The starting design was an antibody Fv, a pair of heavy-chain and light-chain variable domains, modelled against a bacterial OmpA family protein.

Target: MNGYATRLKFISKTAVVLFAALMMTSCATTTQVVLLPDKEDKVSVLEVTDTEGKKTQRLDQAWQSVKTSPLTGALGAPKVMDEKEVRAMFQHALAAQPPQPAVYILIFGSGRTSPTEDSLKLIPGILEAIKTRNSKNILVVGHTDTIGPAWYNLNLSLKRAKNVADILIEKGVPSENIEITSYGKEYPLVKRPDGVAEPKNRRVEITVR

Starting design: VH: DVQLQESGPSLVKPSQTLSLTCSVTGDSITRFELSWIRKFPGNRLEYMGYVDTDGETDYNPSLKSRISITRDTSKNQYYLDLNSVTTEDTATYYCANLVNGYWGQGTLVTVSA VL: DIVLTQSPATLSVTPGNSVSLSCRASQSIDNDLHWYQQKSHESPRLLIKYASDSFSGIPSRFRGRGRGTRFRLSINSVETEDFGMYFCQQNYDDFYTFGGGTKLEIK

All structures and binding effects here came from computation, not measurement. Residues are numbered sequentially along each chain, without an antibody numbering scheme.

The heavy chain lay mainly against target loops. Its Glu33, Tyr50 and Thr53 hydrogen-bonded to target Ser110, while its Asp54 and Asp58 formed salt bridges with target Arg202 and Arg112. The light chain covered a helical surface. Its Lys49, Tyr50 and Phe55 rested against target Trp151, and its Asp30 and Asp32 paired with target Lys162 and Lys159.

## Variant 1: light-chain Tyr92Phe

With light-chain Tyr92Phe, predicted affinity stayed about the same, and the starting design was kept. In CDR-L3, either ring lay against target Lys159, and the phenylalanine also made a backbone hydrogen bond to it. The tyrosine hydroxyl seemed dispensable.

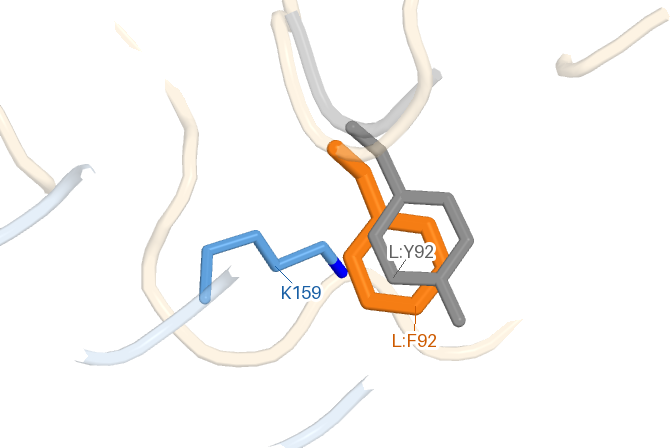
Light-chain Tyr92Phe beside target Lys159, with the old side chain in gray, the new one in orange and the target in blue. In every panel, a dashed line is a polar contact in that particular model; the discussion ignores those that don't recur across predictions.

## Variant 2: heavy-chain Phe32Lys, light-chain Tyr92Trp

Against the starting design, heavy-chain Phe32Lys with light-chain Tyr92Trp was computed to be far worse. Previously, Phe32 in CDR-H1 had grazed target Ile147, and Tyr92 had rested on target Lys159. The variant could not be placed reliably, so no new contacts explained the loss. A charge in place of a ring may have disturbed CDR-H1, or tryptophan may have been too bulky.

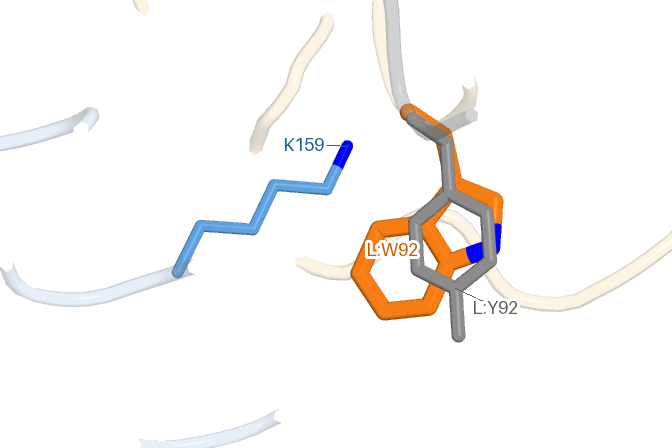
Light-chain Tyr92Trp beside target Lys159.

## Variant 3: heavy-chain Glu33Leu

The binder with heavy-chain Glu33Leu was expected to bind more strongly, and it became the best design so far. This CDR-H1 position traded a hydrogen bond to target Ser110 for packing against the same residue, and heavy-chain Thr57 gained a backbone hydrogen bond to target Arg112. Stripping water from a carboxylate is costly, and a bond to a neutral serine may not have repaid that cost. Leucine could fill the space more cheaply.

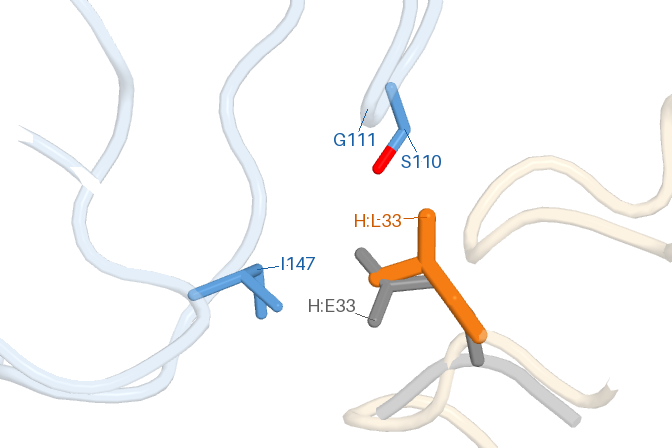
Heavy-chain Glu33Leu with target Ser110, Gly111 and Ile147.

## Variant 4: heavy-chain Arg31Tyr, light-chain Asn31Tyr

By the model's reckoning, heavy-chain Arg31Tyr with light-chain Asn31Tyr gave a far weaker binder than the best design so far. Arg31 in CDR-H1 had lain against target Gly195 and hydrogen-bonded to its backbone, while Asn31 in CDR-L1 had only brushed target Asn155. No trustworthy binding arrangement emerged. Losing the arginine's bond was a plausible cause, but the substitutions could not be judged separately.

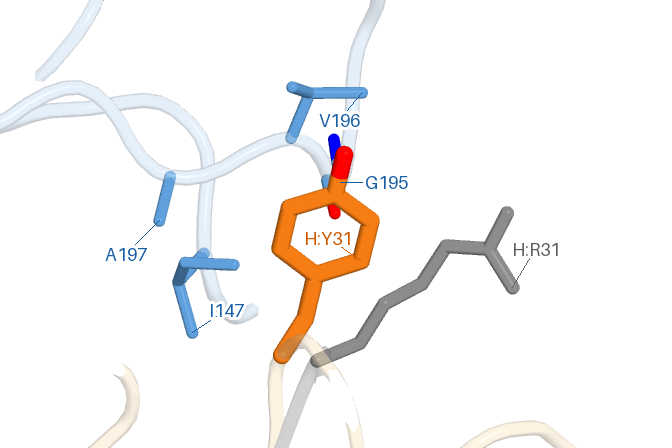
Heavy-chain Arg31Tyr, laid onto the earlier design's pose, with target Ile147, Gly195, Val196 and Ala197.

## Variant 5: light-chain Asn31Phe

Once light-chain Asn31Phe was made, the modelled grip was about as tight as before, and the variant was set aside. The asparagine had been marginally in reach of target Asn155, and the phenylalanine found no lasting contact. A hydrophobic ring generally offers little without a surface to cover.

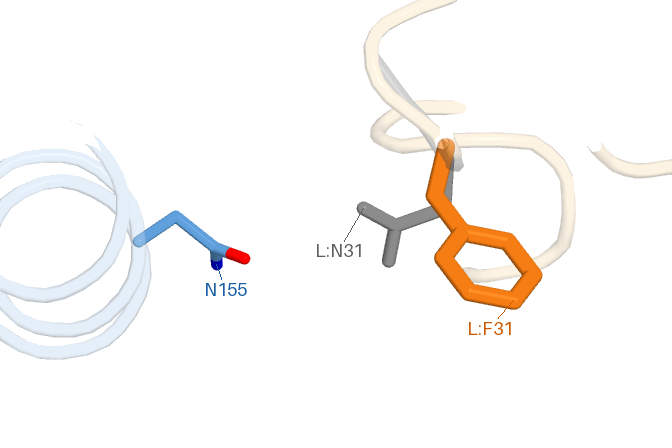
Light-chain Asn31Phe near target Asn155.

## Variant 6: light-chain Asn31Phe and Asp32Tyr

Light-chain Asn31Phe with Asp32Tyr was predicted to outperform the best design so far, and both were carried forward. Position 32 in CDR-L1 gave up its salt bridge to target Lys159. Its new tyrosine lay along target Asn155 and Lys159 and hydrogen-bonded to their backbones. Light-chain Phe31 now settled against target Asn155 and Leu158.

Since Asn31Phe alone had been neutral, the gain evidently needed Tyr32, although whether tyrosine would have sufficed alone was untested. Exposed salt bridges are often worth little, and this helix seemed to prefer rings that covered its surface.

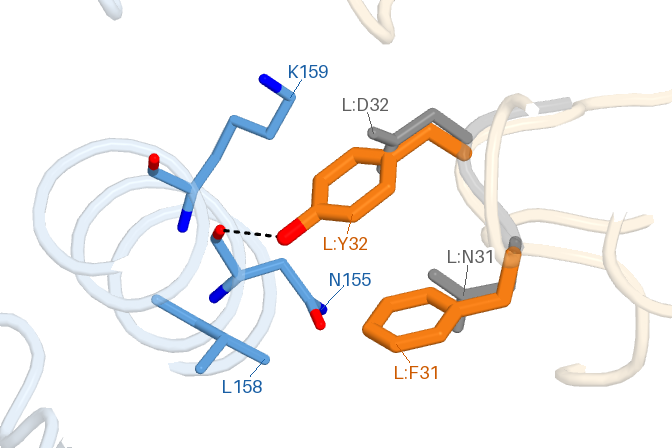
Light-chain Asp32Tyr and Asn31Phe with target Asn155, Leu158 and Lys159.

## Variant 7: heavy-chain Thr57Ser, light-chain Tyr92Phe

With heavy-chain Thr57Ser and light-chain Tyr92Phe, predicted affinity hardly moved, and neither was kept. Position 57 in CDR-H2 stayed at the fringe of target Arg112. Phe92 preserved the tyrosine's packing and backbone hydrogen bond with target Lys159, neither of which needed the hydroxyl. Heavy-chain Arg31 picked up its bond to the target Gly195 backbone again, without evident benefit.

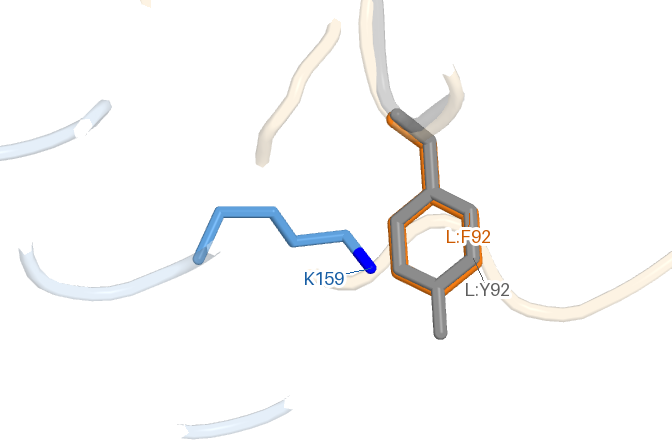
Light-chain Tyr92Phe beside target Lys159.

## Variant 8: heavy-chain Asn100Asp

Compared with the best design so far, heavy-chain Asn100Asp was computed to be roughly equivalent, and it was not adopted. In CDR-H3, the asparagine had skimmed target Pro149, and the similarly shaped aspartate skimmed target Gly148 and Pro149. Neither offered the new charge a partner, which probably explained the indifference.

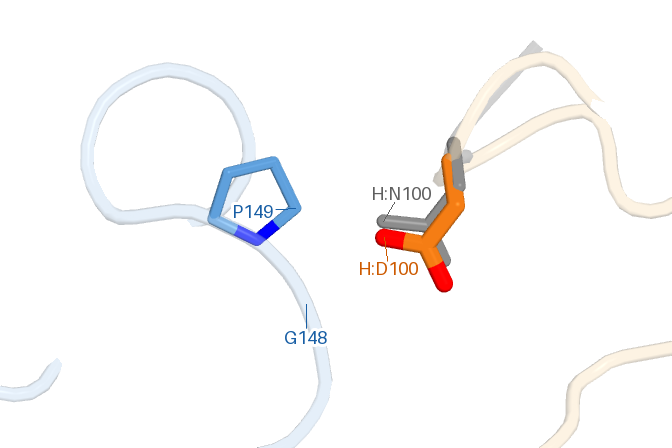
Heavy-chain Asn100Asp near target Gly148 and Pro149.

## Variant 9: heavy-chain Thr57Ser

The binder with heavy-chain Thr57Ser alone was expected to bind about as well as the best design so far, which stayed in place. Both residues made only glancing contact with target Arg112, so the threonine's extra methyl group apparently contributed little.

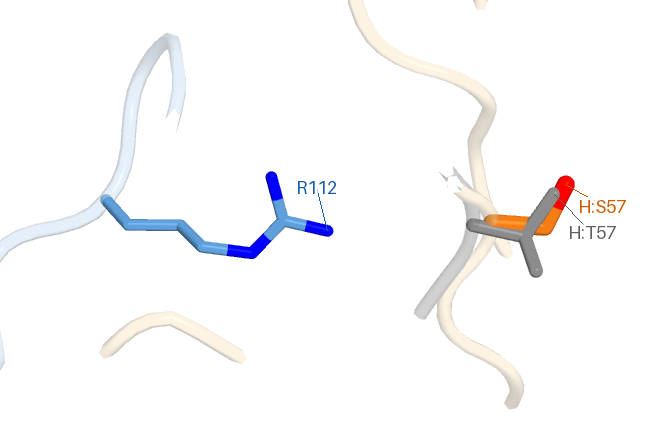
Heavy-chain Thr57Ser near target Arg112.

## Variant 10: heavy-chain Asp54Trp, light-chain Tyr50Ser

The model judged heavy-chain Asp54Trp with light-chain Tyr50Ser a far weaker binder than the best design so far. Asp54 in CDR-H2 had formed a salt bridge with target Arg202, and Tyr50 in CDR-L2 had covered target Trp151 and Asn155. The variant had no dependable pose. Tryptophan lacks the charge and serine lacks the ring, so either or both could have been responsible.

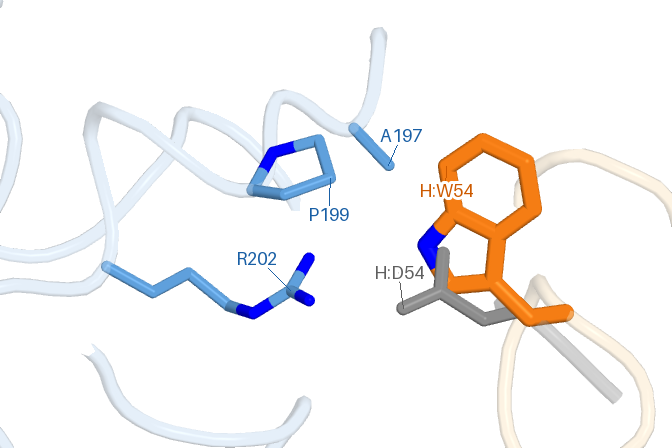
Heavy-chain Asp54Trp with target Ala197, Pro199 and Arg202.

## Variant 11: heavy-chain Val99Tyr, light-chain Tyr92Gln and Asp93Thr

Once heavy-chain Val99Tyr and light-chain Tyr92Gln and Asp93Thr were made, the modelled grip was far looser than that of the best design so far. In CDR-H3, Tyr99 kept the valine's contact with target Tyr152 and also reached target Gly148 and Pro149. In CDR-L3, Gln92 still touched target Lys159, hydrogen-bonding through its side chain instead of its backbone, while Thr93 lost the aspartate's faint contact with target Thr113.

Elsewhere, light-chain Tyr32 no longer packed against target Asn155. The changes may have unsettled the fit along the helix, though none could be blamed individually.

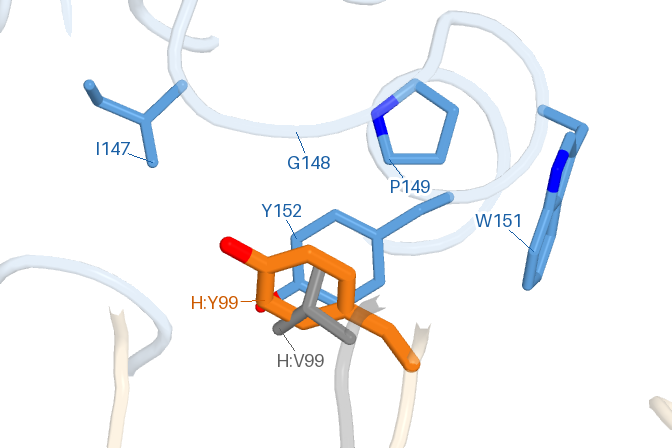
Heavy-chain Val99Tyr with target Ile147, Gly148, Pro149, Trp151 and Tyr152.

## Variant 12: light-chain Phe95Leu

Light-chain Phe95Leu was predicted to roughly match the best design so far, and it was not retained. Neither side chain at this CDR-L3 position engaged the target consistently. Heavy-chain Asp58 gained packing against target Arg112, to no apparent advantage.

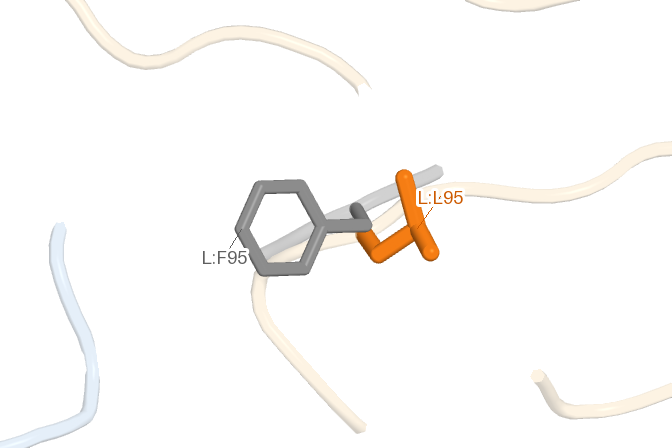
Light-chain Phe95Leu, with no target residue close enough to be drawn.

## Variant 13: light-chain Tyr50Leu

With light-chain Tyr50Leu, predicted affinity fell far below that of the best design so far. Leucine still touched target Trp151 and Asn155, but light-chain Phe31 lost its contact with target Leu158, and light-chain Tyr92 lost its backbone hydrogen bond to target Lys159. This single substitution showed that the tyrosine mattered. Its flat ring probably seated the light chain on the helix in a way that branched leucine could not.

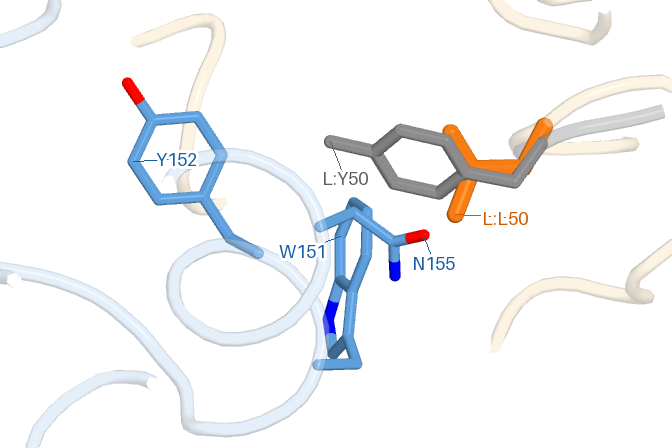
Light-chain Tyr50Leu with target Trp151, Tyr152 and Asn155.

## Variant 14: heavy-chain Asn100Asp and Gly101Pro, light-chain Tyr92Phe

Against the best design so far, heavy-chain Asn100Asp and Gly101Pro with light-chain Tyr92Phe were computed to be better, and all were carried forward. Asp100 grazed target Pro149, as asparagine had, and also target Trp151. Position 101 made no stable target contact before or after. Phe92 stayed against target Lys159 but lost the backbone hydrogen bond.

These contacts did not explain the gain. Asn100Asp and Tyr92Phe had looked neutral earlier, and proline restricts a backbone that glycine leaves flexible, so a stiffer CDR-H3 was one possibility. Gly101Pro was never tried alone, however, so the credit belonged to the combination.

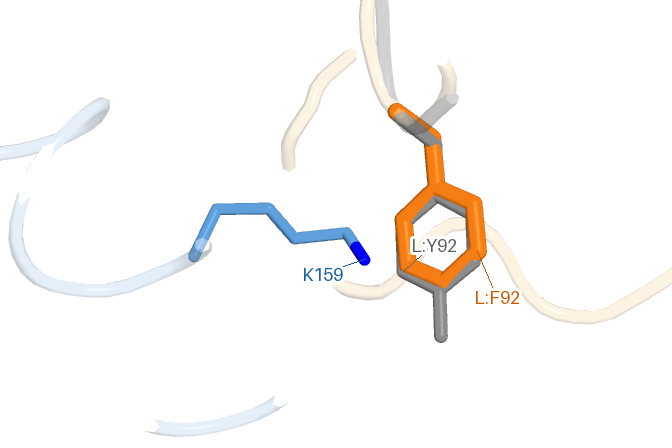
Light-chain Tyr92Phe beside target Lys159.

## Variant 15: light-chain Phe92Gln

The binder with light-chain Phe92Gln was expected to bind less strongly than the best design so far, and it was dropped. Glutamine still lay against target Lys159, but a flexible polar side chain probably covered the lysine's hydrocarbon stem less well than a ring. At target Arg112, heavy-chain Asp58 gained a salt bridge while heavy-chain Thr57 lost its backbone hydrogen bond.

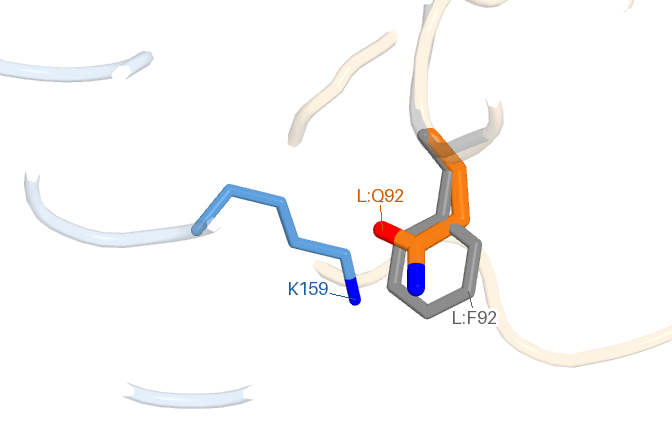
Light-chain Phe92Gln beside target Lys159.

## What the predictions favored

The best design overall was variant 14, predicted to bind far better than the start. It carried heavy-chain Glu33Leu, Asn100Asp and Gly101Pro, and light-chain Asn31Phe, Asp32Tyr and Tyr92Phe.

Final design: VH: DVQLQESGPSLVKPSQTLSLTCSVTGDSITRFLLSWIRKFPGNRLEYMGYVDTDGETDYNPSLKSRISITRDTSKNQYYLDLNSVTTEDTATYYCANLVDPYWGQGTLVTVSA VL: DIVLTQSPATLSVTPGNSVSLSCRASQSIDFYLHWYQQKSHESPRLLIKYASDSFSGIPSRFRGRGRGTRFRLSINSVETEDFGMYFCQQNFDDFYTFGGGTKLEIK

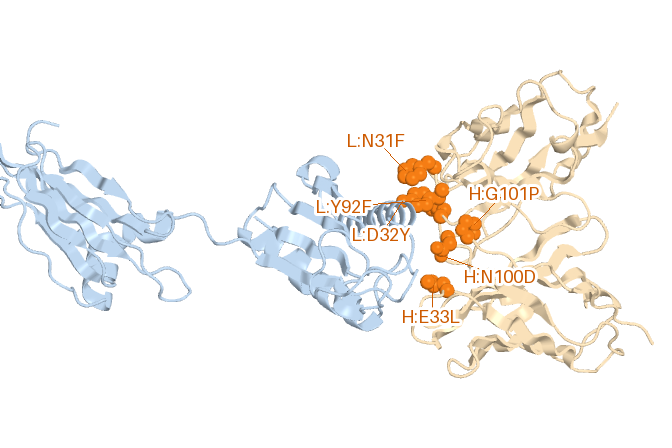
The whole final complex, with the target in pale blue, the binder in pale orange and the side chains that differ from the start as orange spheres.

Along the target helix, the predictions favored light-chain aromatics: Tyr50 against target Trp151 and Asn155, the Phe31 and Tyr32 pair over target Asn155, Leu158 and Lys159, and phenylalanine or tyrosine at position 92 beside target Lys159. At target Ser110, they favored leucine over glutamate at heavy-chain position 33. Heavy-chain Asp100 and Pro101 were favored as a set with light-chain Phe92.

Polar side chains held much of the remaining interface, although their individual worth was untested. Heavy-chain Tyr50, Asp52 and Thr53 engaged the target loop bearing Ser110 and Arg112, heavy-chain Arg31 bonded to target Gly195, and light-chain Asp94 bonded to target Thr113. Heavy-chain Asp54 and light-chain Asp30 supplied negative charges for target Arg202 and Lys162.

The clearest things to avoid were leucine at light-chain position 50 and glutamine at light-chain position 92. Large aromatics at heavy-chain positions 31, 54 and 99 also deserved caution, though their poor predictions came only in combination with other substitutions.